# Minibinder mutations against a DUF4440 domain-containing protein

The target was a DUF4440 domain-containing protein from Thiotrichales, and the sequence used may represent just one domain of it.

Target sequence: MKLIKVFALFLVLHGSAWAGAHFYLSQNKPEVLVVVDTSYAMKTKFSEVSDWIDDFESGSRYKTVVIGTDKALLGELSKLKAQSVIFRTAFGRMTDASLDRYAKYPAKERILLSDGTVKSKGWKVISF

The site was a largely hydrophobic helical stretch near the target's N-terminus, together with a separate loop. The binder was a 64-residue miniprotein with two helices.

Starting binder sequence: SNDDVIKIVNYFFNFSLELFVEVLKEEAEEEEGGEEGEEIIKLAIYLIKLMFIFHEFLFYPLQN

In silico complex, binder last:
Amino acid sequence: MKLIKVFALFLVLHGSAWAGAHFYLSQNKPEVLVVVDTSYAMKTKFSEVSDWIDDFESGSRYKTVVIGTDKALLGELSKLKAQSVIFRTAFGRMTDASLDRYAKYPAKERILLSDGTVKSKGWKVISF
Amino acid sequence: SNDDVIKIVNYFFNFSLELFVEVLKEEAEEEEGGEEGEEIIKLAIYLIKLMFIFHEFLFYPLQN
Repeated sequence: MKLIKVFALFLVLHGSAWAGAHFYLSQNKPEVLVVVDTSYAMKTKFSEVSDWIDDFESGSRYKTVVIGTDKALLGELSKLKAQSVIFRTAFGRMTDASLDRYAKYPAKERILLSDGTVKSKGWKVISF
Repeated sequence: SNDDVIKIVNYFFNFSLELFVEVLKEEAEEEEGGEEGEEIIKLAIYLIKLMFIFHEFLFYPLQN
């Protein structure tokens, strides 16, 4: 029956197209730069920030999450020894200058996790 | 580009759906108004629903 044959052909062709897309996207993951405000004002929010990062990573299938702070670039989230590394250092200070260090980092998306006092063009600010 | 790859998956779905509808028209005309014609249409509706479910399941995660 031709209908069932066309459906079977659909399953094969569409599944193969999906597999090709999955392979391409997995080999071409854009970097998403997530910068964390580690200032004293954020101290009571560190657990919420950590939870946000976990949720973001779990929902990011075809993206490489790269972590930075107001003090330094830390690298790929998946390669950090522990997430607590983000918060273990002395308190920092988030300013426009702190974000300027990342101006030339080749990221497709830029996210700032902070208290909302600093806003910069090209950054998606998540307030805590 | 990643956007182009995602668009290609959607293009194949739309093309496959159009092909399926053309075959449905051909088979429904061959059975002209019989009980088998009605069963072919019922089967086609079920398969179209499965095609959309399969596409949604595969396509949505590609965008994450």

The binder's first helix ran along the target from K2 to L25, while its second helix and tail reached from the target's M1 to R61 and Y62. None of these binders was made or assayed, so all structures and outcomes are computed predictions. Each candidate was built on, and compared with, the working design, meaning the highest-ranked binder at that point. All mutations were in the binder.

## 1. L24F

Binder L24, in the first helix, rested against target L3. Replacing it with phenylalanine was predicted to be tolerated, with essentially no change in rank. The ring met the same leucine and found no new partner, so the starting binder remained the working design.

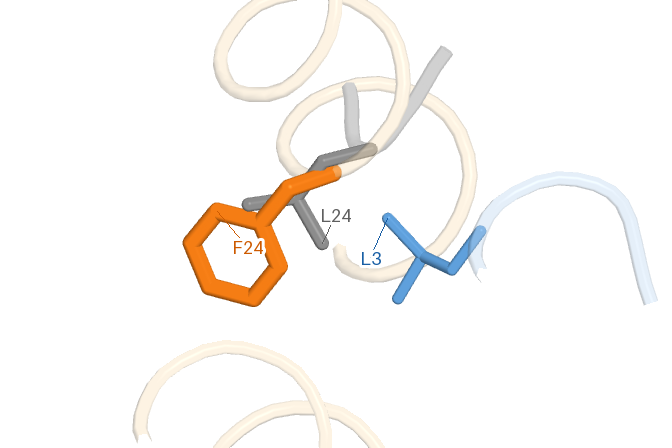
Binder mutation L24F beside target L3, with the old side chain in gray, the new one in orange and the target in blue. In every panel, a dashed line is a polar contact in that particular model; the text counts only contacts that most of the models share.

## 2. I40W

In the second helix, binder I40 contacted target M1. The tryptophan candidate ranked about level with the working design and was not kept. Its large ring reached target M1 and L3, but binder L43 lost M1, so the gain and loss may have canceled.

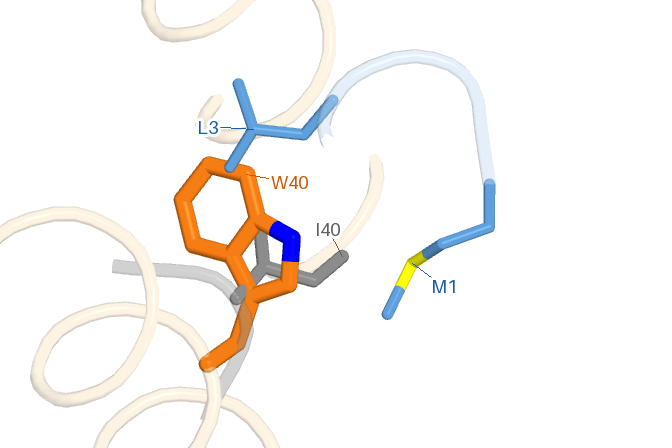
I40W with target M1 and L3.

## 3. S1L+L24F+L47F

Binder S1 grazed target Y24, while binder L24 and L47 lay against target L3 and F7, respectively. This candidate underperformed severely in silico. No reliable binding arrangement emerged, leaving no contacts to interpret. Since L24F had been tolerated alone, suspicion fell on the other mutations or the combination.

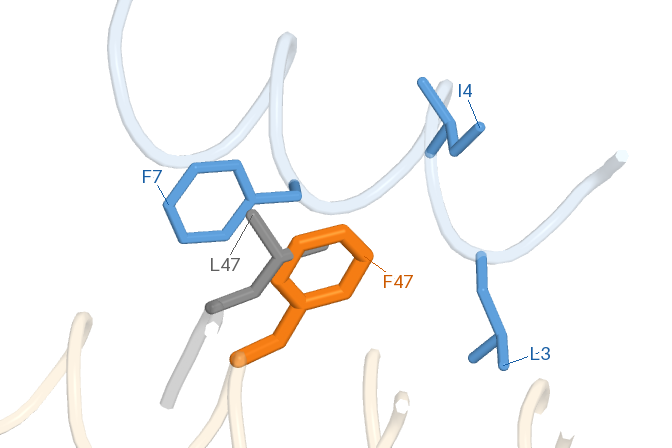
L47F with target L3, I4 and F7.

## 4. S16G+L19Y+L24I

Along the first helix, binder S16, L19 and L24 touched target F10, V6 and L3, respectively. Predicted affinity was about unchanged, and the mutations were dropped.

The tyrosine kept target V6, while the glycine and isoleucine only brushed their partners. Binder F20 gained target F7, but binder I40 lost target M1, binder F54 lost target F10, and the tail's hydrogen bond to target R61 disappeared. The interface seemed able to absorb this rearrangement.

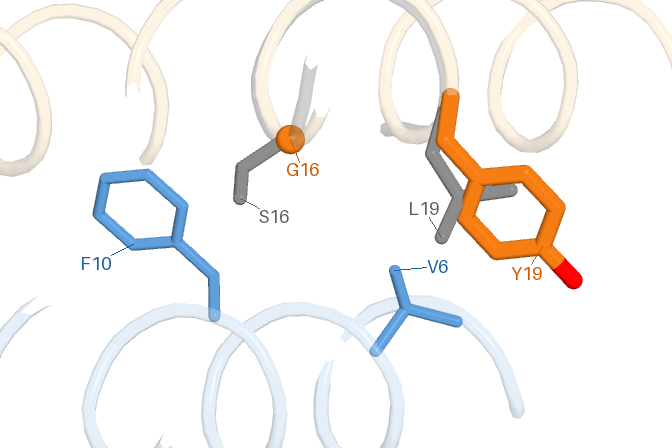
L19Y and S16G with target V6 and F10.

## 5. F13H

Binder F13, in the first helix, leaned on target F10. With histidine there, predicted affinity decreased. The new ring only skimmed target F10 and H14, binder H55 lost its hydrogen bond and packing with H14, and binder L43 lost target M1. A smaller, more polar ring was probably a poorer partner for the target's phenylalanine.

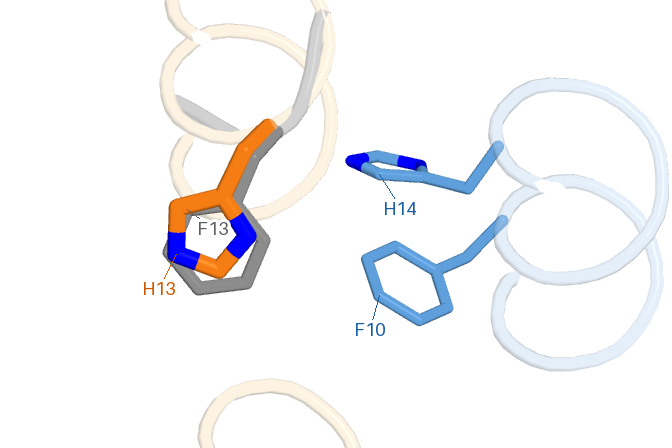
F13H with target F10 and H14.

## 6. V5F

Near the start of the first helix, binder V5 sat against target A21 and Y24. Phenylalanine was predicted to be highly damaging. It made no lasting contact with the target, and the hydrogen bonds from binder N2 to the target's N28 backbone and from binder H55 to target H14 both vanished. Binder F59 met H14 instead. The ring was probably too large for the valine's space and shifted the binder.

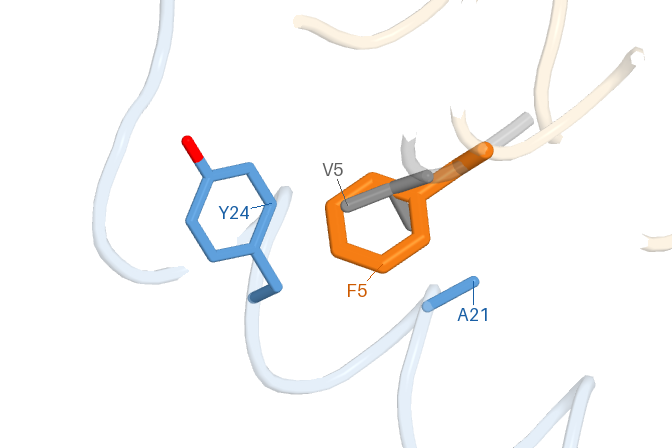
V5F with target A21 and Y24.

## 7. S1N

Binder S1, at the N-terminal tip, had only a glancing contact with target Y24. Asparagine left the ranking much as it was and was not adopted. Its contact was equally faint, as might be expected for a swap between small polar residues at the edge of the site.

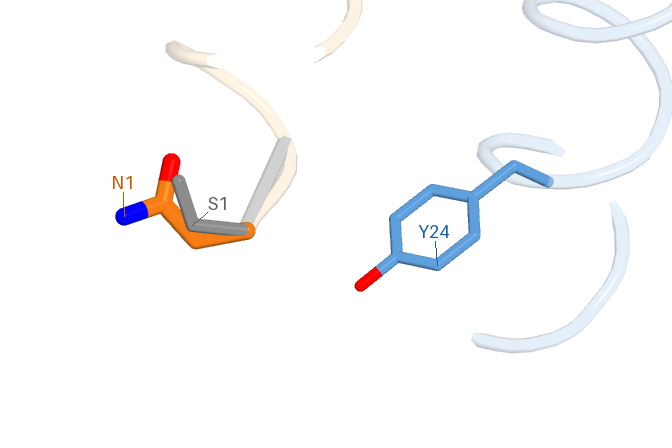
S1N with target Y24.

## 8. N2I+F13M+F54I

Binder N2 touched target L25 and hydrogen-bonded to the target's N28 backbone. Binder F13 met target F10, and binder F54, in the second helix, spanned target F10, L11 and H14. The candidate ranked far worse.

Binder I2 kept L25 but had no side-chain group for the hydrogen bond. The methionine reached target F10 and H14, while binder I54 retained only F10. Binder H55 lost H14 and binder I40 lost target M1, although binder F59 gained target A17 and W18. Lost aromatic coverage and lost hydrogen bonds were both plausible causes, and no mutation could be singled out.

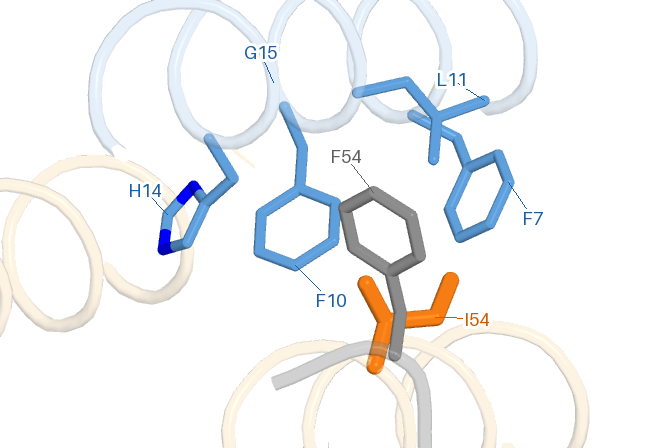
F54I with target F7, F10, L11, H14 and G15.

## 9. N2Y+S16F+F20V

Binder N2 met target L25 and the N28 backbone, binder S16 touched target F10, and binder F20 covered target L3 and V6. Together the mutations underperformed in silico.

The new phenylalanine spread across target L9, F10 and L13, and binder F13 and L47 gained target H14 and L3, respectively. However, the tyrosine kept L25 without the hydrogen bond, the valine hardly reached L3 or V6, and binder I40 lost target M1. The added packing apparently did not make up for these losses.

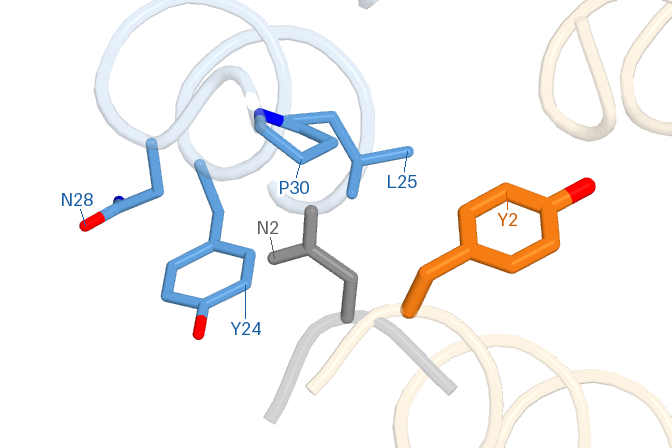
N2Y with target Y24, L25, N28 and P30.

## 10. L19D

Binder L19, in the first helix, lay against target V6. Aspartate caused a large decrease in predicted affinity, and the complex could not be modelled with confidence. Tyrosine had been accepted here in candidate 4, so the likely problem was a short, charged side chain facing a nonpolar surface, where it would shed water without gaining a polar partner.

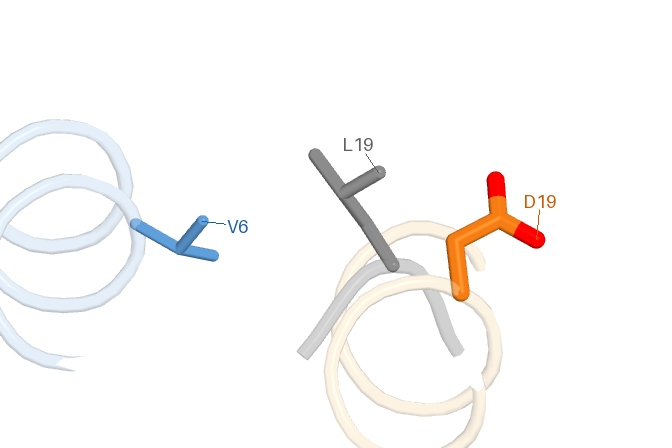
L19D laid onto the earlier design's pose, with target V6.

## 11. L50I

Binder L50 was among the second-helix residues around target F7. Isoleucine was predicted to be tolerated but offered no advantage, and it was not kept. It preserved the F7 contact, consistent with its similar size and hydrophobicity. Binder I40 lost target M1 at no evident cost.

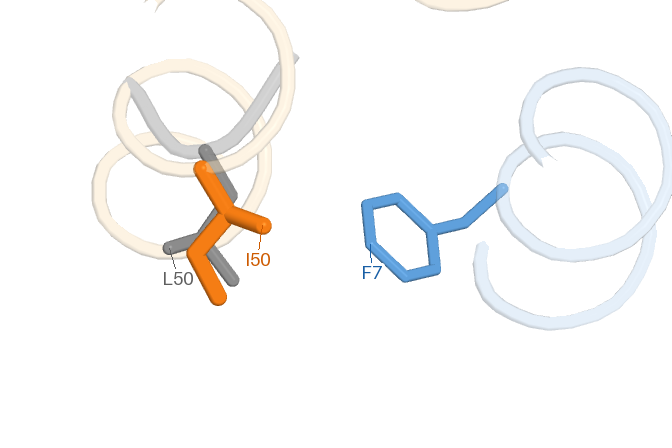
L50I with target F7.

## 12. M51L

Binder M51, also in the second helix, bridged target F7 and F10. The leucine candidate ranked worse. Leucine held only F7, binder L19 and F20 both lost target V6, and binder I40 lost target M1. Binder F13 and F59 gained target H14, and binder F20 gained F7. Methionine's longer, flexible side chain probably reached both target rings in a way that branched leucine could not.

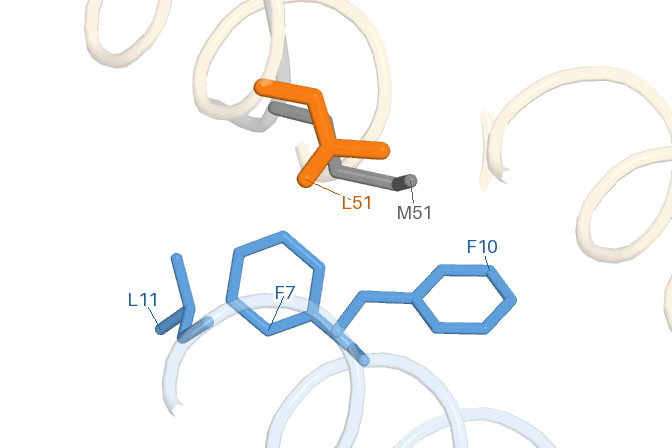
M51L with target F7, F10 and L11.

## 13. E26K

Binder E26, late in the first helix, made marginal contact with target K2. Reversing its charge had no clear effect on predicted affinity. The lysine found no stable partner, and binder I40 lost target M1, suggesting that neither contact mattered much in this design. The starting binder remained the working design.

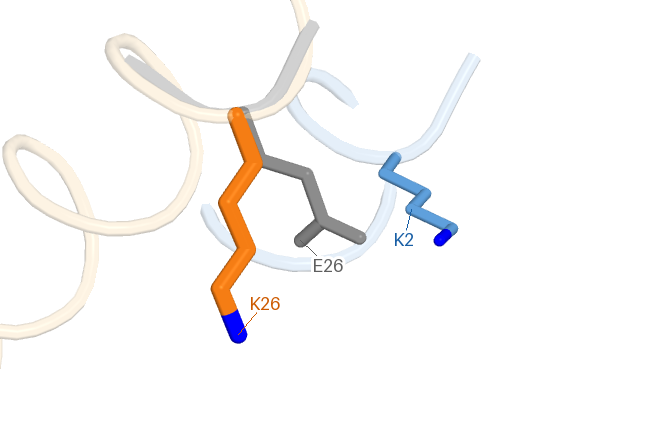
E26K with target K2.

## 14. V23T+P61F+N64Q

Binder V23, in the first helix, touched target K2, L3 and V6. At the C-terminal end, binder P61 only grazed target R61 and Y62, while binder N64 made backbone hydrogen bonds to both. This candidate outperformed the working design in silico and replaced it, carrying all three mutations forward.

The threonine kept the valine's partners. Binder F61 nestled against target W18, H22, R61 and Y62, with a backbone hydrogen bond to R61. Binder Q64 contacted R61 and kept the backbone bond to it, though not the one to Y62. Binder L62 gained target H22, while binder L58 lost its backbone bond to W18. Filling this aromatic-rich corner was a plausible explanation, but the mutations were never separated.

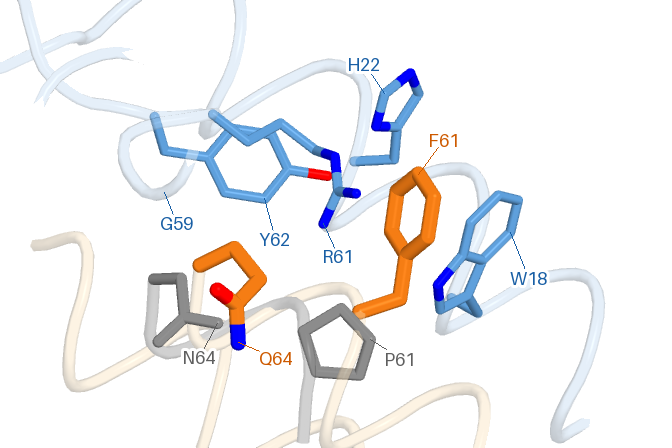
N64Q and P61F with target W18, H22, G59, R61 and Y62.

## 15. E36K

Binder E36, early in the second helix, had no persistent contact with the target. The lysine candidate ranked about the same as the new working design and was set aside. It made no lasting contact either, which probably explained why the charge mattered so little.

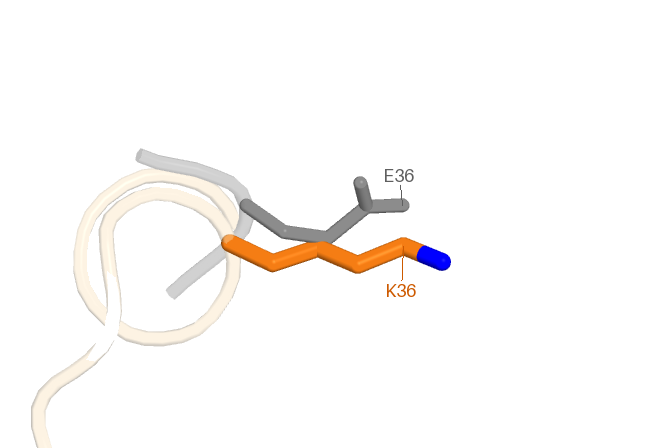
E36K, with no target residue close enough to be drawn.

## 16. L47F

Binder L47, in the second helix, rested on target F7. On its own, phenylalanine was predicted to be neutral and was not retained. It kept F7 and added target I4, so extra contact did not guarantee a better rank. This pointed toward S1L or the combination as the trouble in candidate 3, although the working design had since changed.

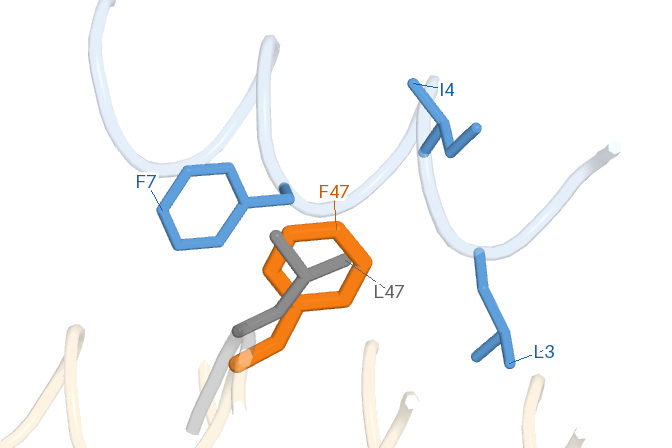
L47F with target L3, I4 and F7.

## 17. S1I+H55K+Q64D

Binder S1 brushed target Y24, binder H55 touched and hydrogen-bonded to target H14, and binder Q64 lay against target R61 with a backbone hydrogen bond. The set was predicted to be severely damaging, and it yielded no dependable model of the complex.

Removing the histidine pairing was one possible cause, since that contact had also vanished in candidates 5, 6 and 8. A hydrophobic first residue, as in candidate 3, was another. Neither could be separated from the new charge on the tail.

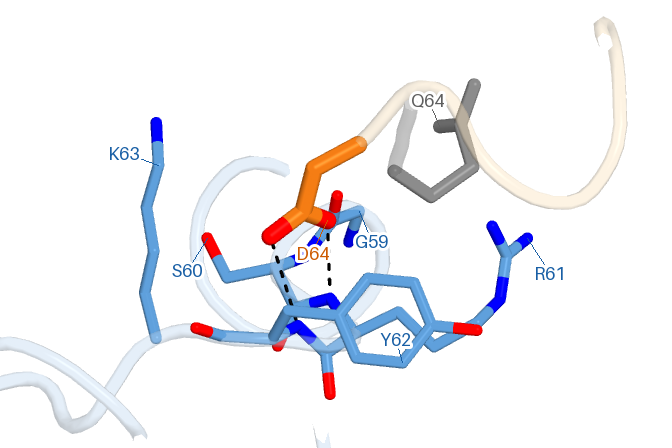
Q64D with target G59, S60, R61, Y62 and K63.

## 18. V9F

In the working design, binder V9 in the first helix contacted target A17. With phenylalanine, predicted affinity increased, and this candidate became the working design.

The ring reached target H14, A17 and W18, while binder F12 moved from A17 to target L13 and H14. The target's small alanine probably left room for a ring between larger aromatic neighbors. The same substitution had been damaging at binder position 5, suggesting that the available space determined whether bulk helped.

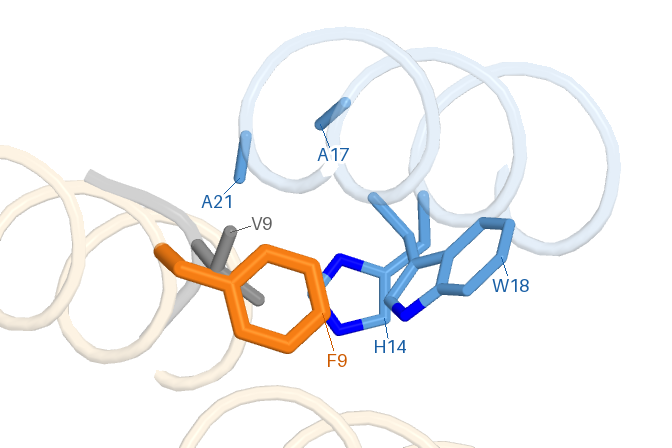
V9F with target H14, A17, W18 and A21.

## 19. F12H+F13E+S16T

Binder F12 lay against target L13 and H14, while binder F13 and S16 both touched target F10. The candidate ranked worse and was not carried forward.

The glutamate hydrogen-bonded to target H14 and touched A17 but left F10, and neither the histidine nor the threonine held a contact. Binder F9, L19 and F20 lost target H14, V6 and L3, respectively. Binder V5 and I6 gained target L25, and binder L17 gained F10. The new hydrogen bond probably could not repay the lost hydrophobic packing, in keeping with F13H, though individual effects were unresolved.

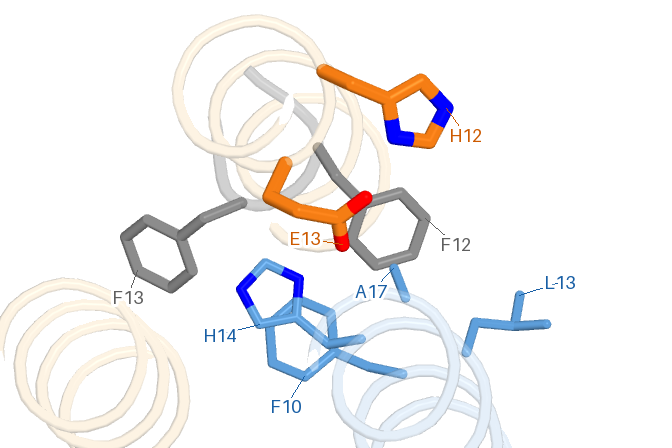
F13E and F12H with target F10, L13, H14 and A17.

## The final design

The best design was candidate 18, which carried V9F+V23T+P61F+N64Q. It ranked far better than the starting binder, and its interface was predicted with confidence.

Final binder sequence: SNDDVIKIFNYFFNFSLELFVETLKEEAEEEEGGEEGEEIIKLAIYLIKLMFIFHEFLFYFLQQ

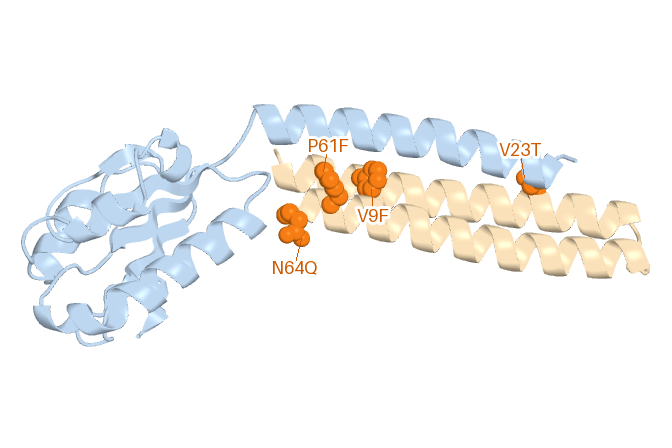
The final complex, with the target in pale blue, the binder in pale orange and the side chains that differ from the start as orange spheres.

## What the predictions favor

The predictions favored hydrophobic coverage of the target helix, with side chains sized to each spot. Single mutations gave the clearest evidence: phenylalanine at binder position 9 beside target H14, A17 and W18, phenylalanine at 13 against target F10, and methionine at 51 across target F7 and F10. Binder position 5 suited compact valine, and position 19 needed an uncharged side chain able to cover target V6.

Combined mutations gave less certain support to aromatic residues at binder positions 12, 20, 54 and 61, the last of these joining the target's W18 to its R61–Y62 loop. The hydrogen bonds from binder N2 to the target's N28 backbone and from binder H55 to target H14 also looked worth preserving, since every candidate modelled without either one ranked worse.

Binder positions 24, 40, 47 and 50 accepted the other hydrophobic residues tried singly. Charge reversals at 26 and 36 made little difference, although binder E26 formed a salt bridge with target K2 in the final model.

The changes to avoid were bulk at binder position 5, a negative charge at 19, polar residues at 13, leucine at 51 and, more tentatively, a hydrophobic residue at 1.